# Fitting an antibody to the loops and helices of a deaminase

How does an antibody hold a surface where oily side chains, charges and exposed backbone lie side by side? Covering nonpolar groups releases water favorably, but burying a polar group is costly unless it finds a partner. This site, on an enamine/imine deaminase from Alcaligenaceae, poses that problem across several loops and helices.

Target sequence: MKTWEPRRLAPPAGHYAYAVQTGNLVYLSGVLPDLARGSDFAVQFGTCFERIEAILAEGGLDLSHLVQCTVYLSDITLWDEFNRLYRERLGAHRCARTVVPVGALHFGALIEVQAVAEAIPSTAA

Starting antibody Fv: VH: QVQLQESGPGLVKPSETLSVTCTVSGGSISKAGVLWGWIRQPPGKGLEWIGSIFNAGYTLYNPSLKSRVTISVDTSKNQFSLKLSSVTAADTAVYYCARGVFISSDYPGYYSTLVFDHWGQGTLVTVSS VL: DIQMTQSPSTLSASVGDSVTITCRASQSVYDLLAWYQQKPGKAPKLLIYKADTLQSGVPSRFSGSGSGTEFTLTISSLQPDDFATYYCQQFYGDTLTFGQGTKLEIK

The predicted pose of the binder on its target:
Amino acid sequence: MKTWEPRRLAPPAGHYAYAVQTGNLVYLSGVLPDLARGSDFAVQFGTCFERIEAILAEGGLDLSHLVQCTVYLSDITLWDEFNRLYRERLGAHRCARTVVPVGALHFGALIEVQAVAEAIPSTAA
Amino acid sequence: QVQLQESGPGLVKPSETLSVTCTVSGGSISKAGVLWGWIRQPPGKGLEWIGSIFNAGYTLYNPSLKSRVTISVDTSKNQFSLKLSSVTAADTAVYYCARGVFISSDYPGYYSTLVFDHWGQGTLVTVSS
Amino acid sequence: DIQMTQSPSTLSASVGDSVTITCRASQSVYDLLAWYQQKPGKAPKLLIYKADTLQSGVPSRFSGSGSGTEFTLTISSLQPDDFATYYCQQFYGDTLTFGQGTKLEIK
């Protein structure tokens, strides 16, 4: 089991790792949006996925390496807008997906995403 | 433009519940992207954060006060309130309400802070028998 | 919890002086530090956020610097209106704490 150490990102703000790898699977910690950049849902979605992409990039990965997304929405009425933005962002890529309404998220965020990715085998050339 | 006004009881007996209300004018308490905080200051002493209420009713409380504190919002009156139970003389203070905003770090990463950019004038609450 | 320690506790100075107030955090808060001014009988007023960014309407004689665990507030060319108590504040890790305050008194 390997904790990813940030090279281009500041250390995590709390007692967690950005990602933990076991075998070929990379487990990301739940990712919240950047609320300082805006509170509109489309902005929160965008900044949340920008952060996911930045974490994946630490290991040479991108969104095409995602195998699972668990999406927490503070309000189920956001589902249709979430689904539209998600399709635009992932394009043809499809991963296992769960979207579930929850109570209040940290700092009043509208979305939090927990993702699992598959690492590129560096020795499989 | 946003203005905050505290309204409190002035005097509370020990072991009772202290209740203070903040009325917001010049803006909606339901505005996304802002949060609402309570800060207190005992006479002649420093500032102590009590807690804050965020979008969708999310709350954070000072760990030292958490077991006794409830912060709530009444959107119909454009108000938010503080309740502090089981008070003692140590709870005598000026109670401030404030509006907070998020600030993102310039460091690459995913952390931010909050700052209070608008404050009420404060209301003194004395705990005495 | 991150503890914030200010120094000095009290500072005496004259109009026209330049002064520096220091705030030390018990662990890194990066650049996420704010400074507030409070006059007797008044609410605090936000002066500086993100260590070095002036709030709108704050005179340029106020400046902030630092990162990590060490931060300073500098007031150049003191005016009579600047004699007040100054607080630093952080909110890293879901707990918001203020420094104990620095009282700036007229000499």
């Amino acid at each position: 089991m390997k904790t990813w150490e940030p090279r281009r990102l500041a250390p995590p703000a709390g007692h967690y790792a950005y990602a933990v790898q076991t075998g070929n699977l990379v487990y990301l910690s739940g990712v919240l949006p950047d609320l300082a950049r805006g509170s509109d849902f489309a902005v929160q979605f965008g900044t949340c996925f920008e952060r996911i992409e930045a974490i994946l990039a630490e290991g040479g990965l991108d969104l095409s390496h995602l195998v699972q997304c668990t999406v927490y929405l503070s309000d189920i009425t956001l589902w249709d807008e979430f689904n539209r933005l998600y399709r635009e962002r992932l394009g043809a890529h499809r991963c296992a997906r769960t979207v579930v309404p929850v109570g209040a998220l940290h700092f009043g965020a509208l979305i939090e995403v927990q993702a699992v990715a598959e690492a590129i085998p560096s020795t499989a050339a | 433009q946003v203005q905050l006004q505290e309204s409190g009881p002035g005097l509370v007996k020990p072991s009772e519940t202290l209740s203070v209300t903040c009325t917001v004018s010049g803006g909606s308490i339901s505005k996304a992207g802002v949060l609402w905080g309570w800060i207190r200051q005992p006479p002649g002493k420093g500032l102590e954060w009590i807690g804050s209420i965020f979008n969708a009713g999310y709350t954070l409380y000072n760990p030292s006060l958490k077991s006794r504190v409830t912060i709530s919002v009444d959107t119909s009156k454009n108000q938010f309130s503080l309740k502090l139970s089981s008070v003692t003389a140590a709870d005598t203070a000026v109670y401030y309400c404030a509006r907070g905003v998020f600030i993102s770090s310039d460091y690459p990463g995913y952390y931010s802070t909050l700052v209070f950019d608008h404050w009420g004038q404060g209301t003194l609450v004395t705990v005495s028998s | 919890d991150i503890q914030m320690t200010q120094s000095p506790s009290t500072l005496s100075a004259s109009v026209g002086d330049s002064v520096t107030i220091t705030c030390r955090a018990s662990q890194s808060v990066y650049d996420l530090l704010a400074w507030y001014q409070q006059k007797p009988g008044k609410a605090p007023k936000l002066l500086i956020y993100k260590a070095d960014t002036l709030q709108s309407g704050v005179p340029s004689r106020f400046s902030g610097s630092g990162s990590g665990t060490e931060f300073t507030l500098t007031i150049s060319s003191l005016q009579p209106d600047d004699f007040a108590t100054y607080y630093c504040q952080q909110f890293y890790g879901d707990t918001l704490t203020f420094g104990q305050g620095t009282k700036l008194e007229i000499k």

All structures and binding changes here are computational predictions, not experimental observations. Numbering runs sequentially along each chain and follows no antibody scheme. Each step mutates the parent sequence, the best design so far, and is compared with it.

## The target loops and the residues around them

Step 1 combines heavy-chain S104I + light-chain Y92R. In CDR-H3, S104 hydrogen-bonds to target D34. In CDR-L3, Y92 rests on target A13 and hydrogen-bonds to the backbone of P12 and A13. Predicted binding is much weaker, and no reliable pose emerges. Isoleucine cannot replace serine's hydrogen bond, and arginine trades a ring for a flexible cation, so either could be responsible.

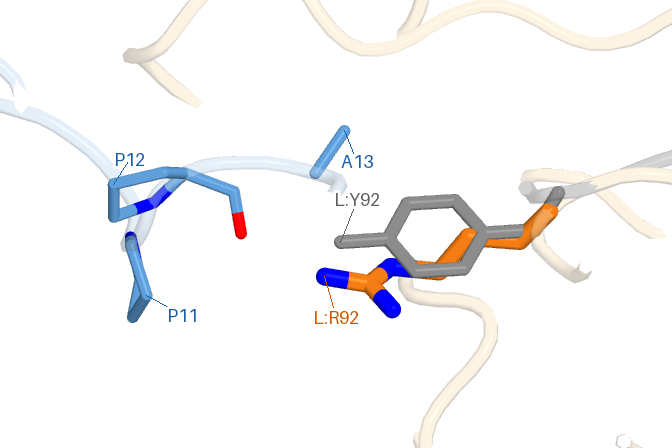
Light-chain Y92R is overlaid on the parent pose near target P11, P12 and A13, with the old side chain gray, the new one orange and target residues blue. Dashes in these pictures mark polar contacts in a single prediction; a bond that most other predictions lack is treated as absent in the text.

Step 2 makes heavy-chain F54W + G109A. F54, in CDR-H2, lies against target F107, while G109, in CDR-H3, grazes target L9, Y18 and R51. Computed binding goes down sharply, and the variant cannot be placed confidently. Both mutations add bulk, and alanine also restricts backbone angles, but their effects cannot be separated.

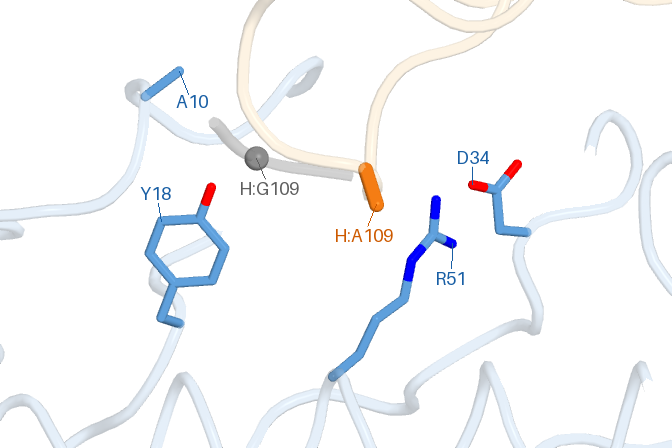
Heavy-chain G109A is overlaid on the parent pose near target A10, Y18, D34 and R51.

Step 3 is heavy-chain I103V, at a CDR-H3 residue that only brushes target A36. Predicted binding is essentially unchanged, and the parent sequence stays. Valine makes the same light contact, suggesting that isoleucine's extra carbon contributes little.

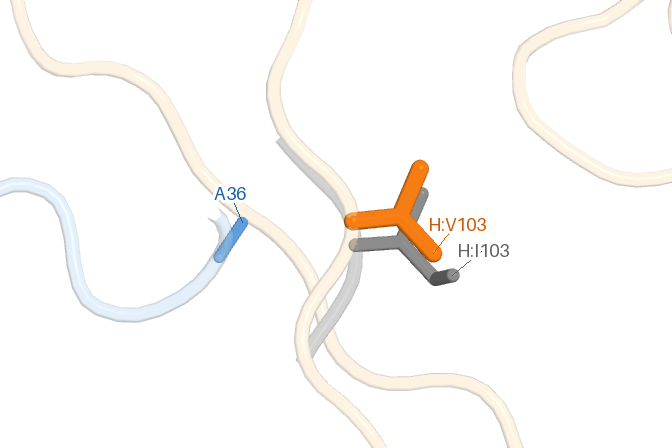
Heavy-chain I103V is shown beside target A36.

Step 4 is heavy-chain Y58L. This CDR-H2 tyrosine lies along target A104, L105, H106 and F107 and hydrogen-bonds to H106. The variant is expected to be a far weaker binder, and its pose is uncertain. Leucine is hydrophobic but has neither a flat ring nor a hydroxyl, so nonpolar character alone seems insufficient here.

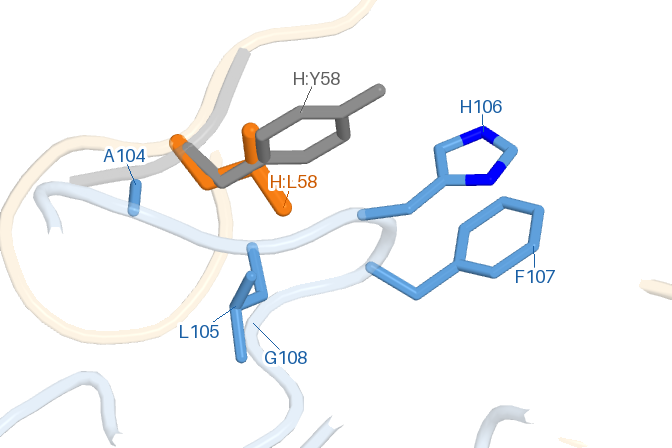
Heavy-chain Y58L is overlaid on the parent pose along target residues A104 to G108.

Step 5 pairs heavy-chain Y58I + Y110G. Y58 covers the target's H106 loop, and Y110, in CDR-H3, sits against target Y18 and R51. The pair is far inferior by the score and yields no dependable pose. Aromatic surface disappears from two separate patches, and either loss could matter.

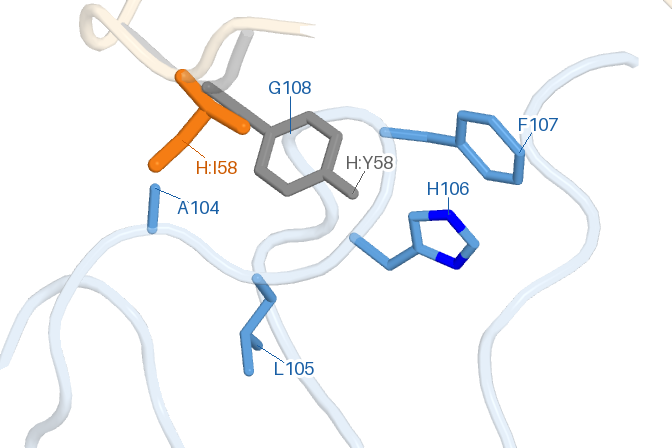
Heavy-chain Y58I is overlaid on the parent pose along target residues A104 to G108.

Step 6 makes heavy-chain F54H + Y58T, replacing two rings that both touch target F107. This is expected to reduce affinity greatly, and the binding geometry is unresolved. The smaller, more polar replacements probably cover F107 poorly, though neither is tested alone.

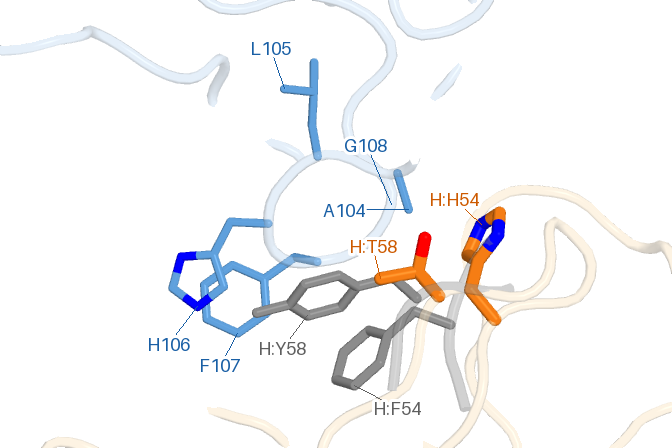
Heavy-chain Y58T and F54H are overlaid on the parent pose near target residues A104 to G108.

Step 7 combines heavy-chain Y58Q + Y111I. Y58 contacts target A104 through F107, while Y111, in CDR-H3, rests on target A10 and A13. Predicted binding is weaker, with no trustworthy pose. Glutamine can hydrogen-bond and isoleucine can pack, but plausibly one or both miss the broad face of tyrosine.

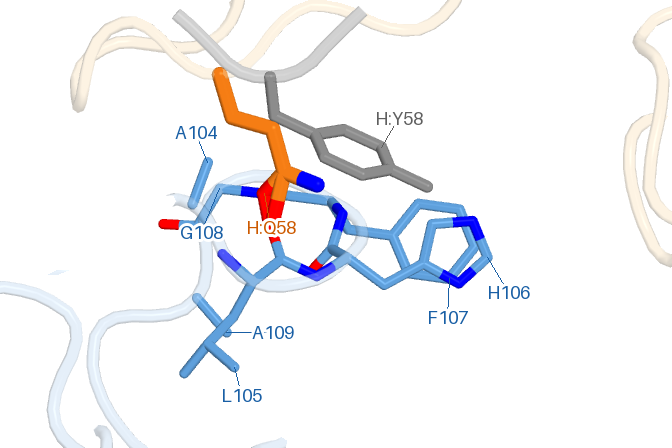
Heavy-chain Y58Q is shown near target residues A104 to A109.

## CDR-H3 and its surroundings

Step 8 is heavy-chain Y110W, at the ring that touches target Y18 and R51. Computed binding hardly moves, so the parent sequence is retained. Tryptophan keeps those contacts and reaches target L9 and I55, while the backbone of heavy-chain A32 gains a hydrogen bond to target S39. The added contacts do not explain the flat result.

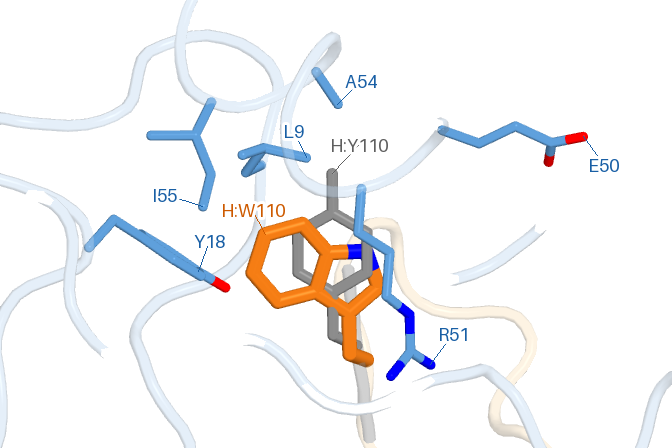
Heavy-chain Y110W is shown among target L9, Y18, E50, R51, A54 and I55.

Step 9 is heavy-chain Y110F, which removes the hydroxyl from that same tyrosine against target Y18 and R51. Predicted binding is much stronger, and this becomes the parent sequence. Phenylalanine contacts target L9, Y18, R51, A54 and I55. A compact, nonpolar ring probably suits this largely hydrophobic patch, where tyrosine's hydroxyl may be costly to bury. Tryptophan's extra bulk and polar NH could offset its own packing gains.

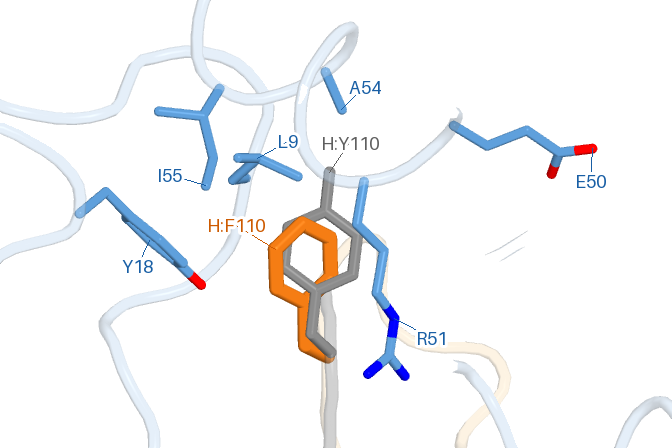
Heavy-chain Y110F is shown among target L9, Y18, E50, R51, A54 and I55.

Step 10 joins heavy-chain S112Q + light-chain Y30W. In the parent sequence, S112 of CDR-H3 grazes target D34 and R51, and Y30 of CDR-L1 only skims target P11. The variant is expected to be a stronger binder, and both mutations are carried forward. W30 settles against target A13, and Q112 lightly touches target D34, L35, A36 and F107, although heavy-chain F110 loses contact with target A54. Larger side chains may fill loosely occupied space, but neither can take the credit alone.

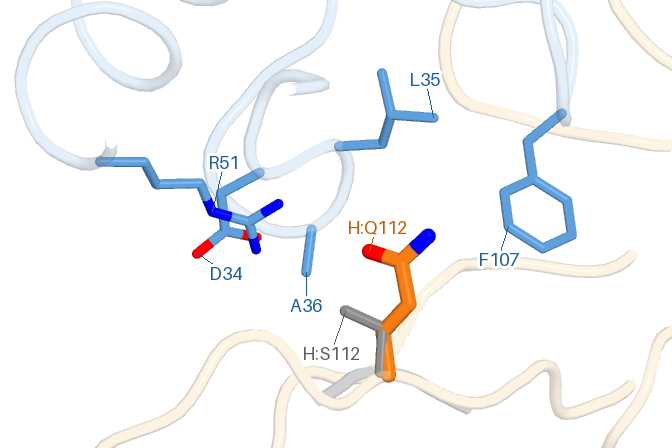
Heavy-chain S112Q is shown near target D34, L35, A36, R51 and F107.

## The H106 loop and the L9–A13 stretch

Step 11 is heavy-chain Y58R. The tyrosine still packs along target A104 through F107, now without its hydrogen bond to H106. Computed binding drops steeply, and no convincing pose is found. A flexible, charged side chain is probably a poor substitute for a ring on this mostly nonpolar loop.

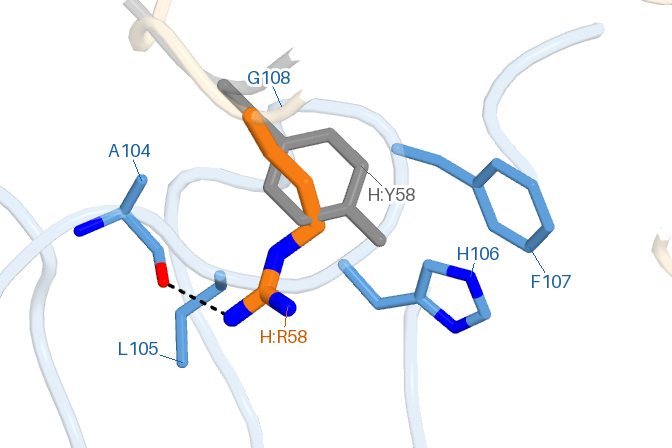
Heavy-chain Y58R is shown along target residues A104 to G108.

Step 12 makes heavy-chain Y58F + G109Y. Y58 spans target A104 through F107, and G109 now brushes target A10 and Y18. The result is inferior by the score. F58 keeps H106 and F107 but loses A104 and L105, while Y109 meets target L9 and heavy-chain F110 regains target A54. Heavy-chain P108 loses its backbone hydrogen bond to target A10, and light-chain W30 and Y92 lose their packing and hydrogen bond, respectively, with target A13. Bulk at position 109 may displace the loop, but the shorter reach of F58 could also matter.

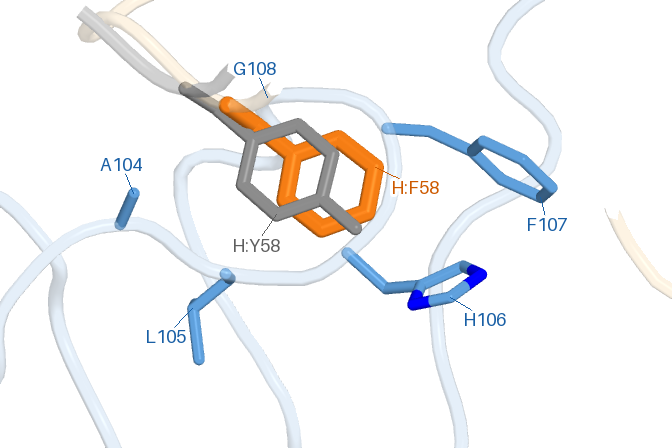
Heavy-chain Y58F is shown along target residues A104 to G108.

Step 13 combines heavy-chain F110M + Y111G. F110 touches target L9, Y18, R51 and I55. Y111 now covers target A10, P11 and A13 and hydrogen-bonds to the P11 backbone. Predicted binding is far weaker. M110 keeps Y18 and R51 but exchanges L9 and I55 for target Y16 and V31, while G111 merely grazes R51. Light-chain W30 shifts from target A13 to A10. New hydrogen bonds join the heavy-chain G109 backbone to target R51, and heavy-chain Q112 to the target L35 backbone, but apparently cannot offset the loss of the neighboring rings.

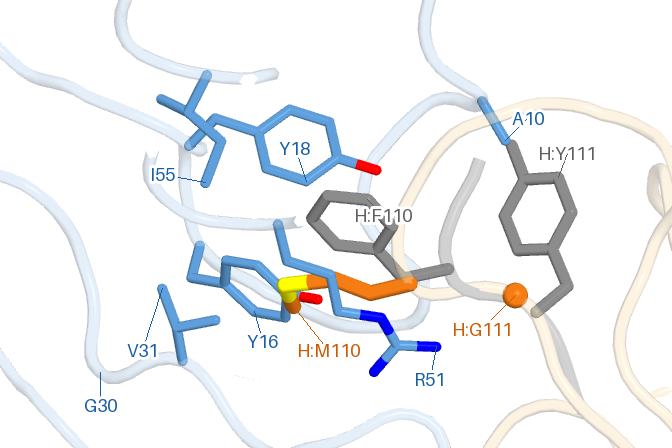
Heavy-chain F110M and Y111G are shown with target A10, Y16, Y18, G30, V31, R51 and I55.

Step 14 is light-chain D94N, at a CDR-L3 aspartate that both packs against and hydrogen-bonds to target H106. The mutation is expected to reduce affinity. Asparagine keeps the hydrogen bond but loses the packing, and light-chain W30 moves from target A13 to P11. Since the two side chains are similar in size, the carboxylate may be the better partner for histidine, especially if H106 is partly protonated.

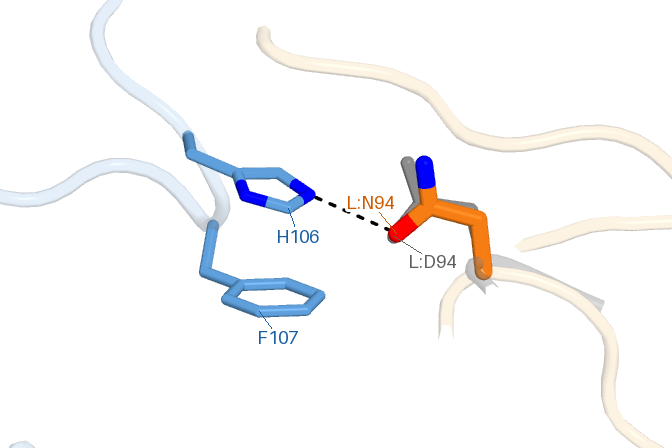
Light-chain D94N is shown beside target H106 and F107.

Step 15 pairs heavy-chain N55Y + F110Q. N55, in CDR-H2, touches target G108 and hydrogen-bonds to its backbone, while F110 occupies the patch of target L9, Y18, R51 and I55. Computed binding goes down markedly. Y55 contacts target G108 and L110 without the hydrogen bond. Q110 hydrogen-bonds to the R51 backbone and packs against R51 and I55, but gives up L9 and Y18. Each position trades away its original chemistry, and either trade could account for the result.

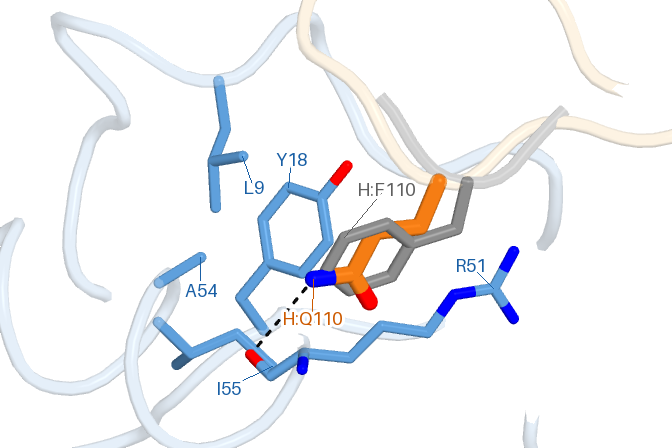
Heavy-chain F110Q is shown among target L9, Y18, R51, A54 and I55.

Step 16 makes heavy-chain Y58H + light-chain D94Q. Y58 lies along target A104 through F107, and D94 packs against and hydrogen-bonds to target H106. The variant is expected to be a much weaker binder. H58 packs only against H106, with a hydrogen bond to the F107 backbone. Q94 touches H106 without hydrogen-bonding, and heavy-chain N55 loses its bond to target G108. Together, the smaller ring and neutral amide probably fit this loop less closely.

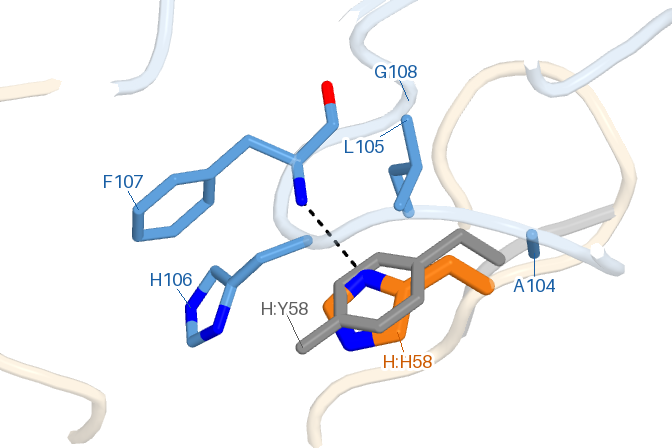
Heavy-chain Y58H is shown along target residues A104 to G108.

## What the target wants from a binder

The best design comes from step 10 and carries heavy-chain Y110F + S112Q and light-chain Y30W. Its predicted binding is much stronger than that of the starting antibody, and the modelled interface is moderately confident.

Final sequence: VH: QVQLQESGPGLVKPSETLSVTCTVSGGSISKAGVLWGWIRQPPGKGLEWIGSIFNAGYTLYNPSLKSRVTISVDTSKNQFSLKLSSVTAADTAVYYCARGVFISSDYPGFYQTLVFDHWGQGTLVTVSS VL: DIQMTQSPSTLSASVGDSVTITCRASQSVWDLLAWYQQKPGKAPKLLIYKADTLQSGVPSRFSGSGSGTEFTLTISSLQPDDFATYYCQQFYGDTLTFGQGTKLEIK

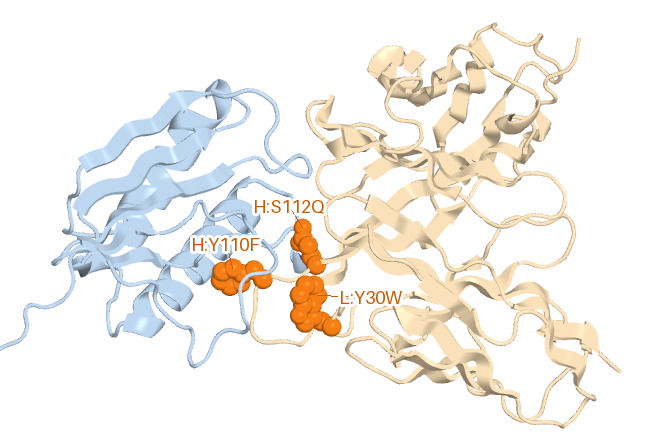
The final complex shows the target in pale blue, the binder in pale orange and the side chains that differ from the start as orange spheres.

The predictions favor a compact, nonpolar ring at heavy-chain 110, against target L9, Y18, R51 and I55. They favor tyrosine at heavy-chain 58, along target A104 through F107, and aspartate at light-chain 94, facing target H106. Heavy-chain F54, L60 and F102 and light-chain F91 complete a hydrophobic surround for target F107.

With less certainty, because these positions change only in pairs, the predictions favor aromatics at heavy-chain 111 and light-chain 30 and 92 near target A13, glycine at heavy-chain 109 and glutamine at heavy-chain 112. The same caveat applies to the small hydrogen-bonding side chains of heavy-chain N55 and S104, which meet target G108 and D34.

The changes to avoid, by these predictions, are replacing the contact rings with aliphatic or flexible polar side chains, neutralizing light-chain D94 and, more tentatively, crowding heavy-chain 109. Added contacts alone do not ensure stronger predicted binding: each side chain's shape and polarity need to match the patch it covers.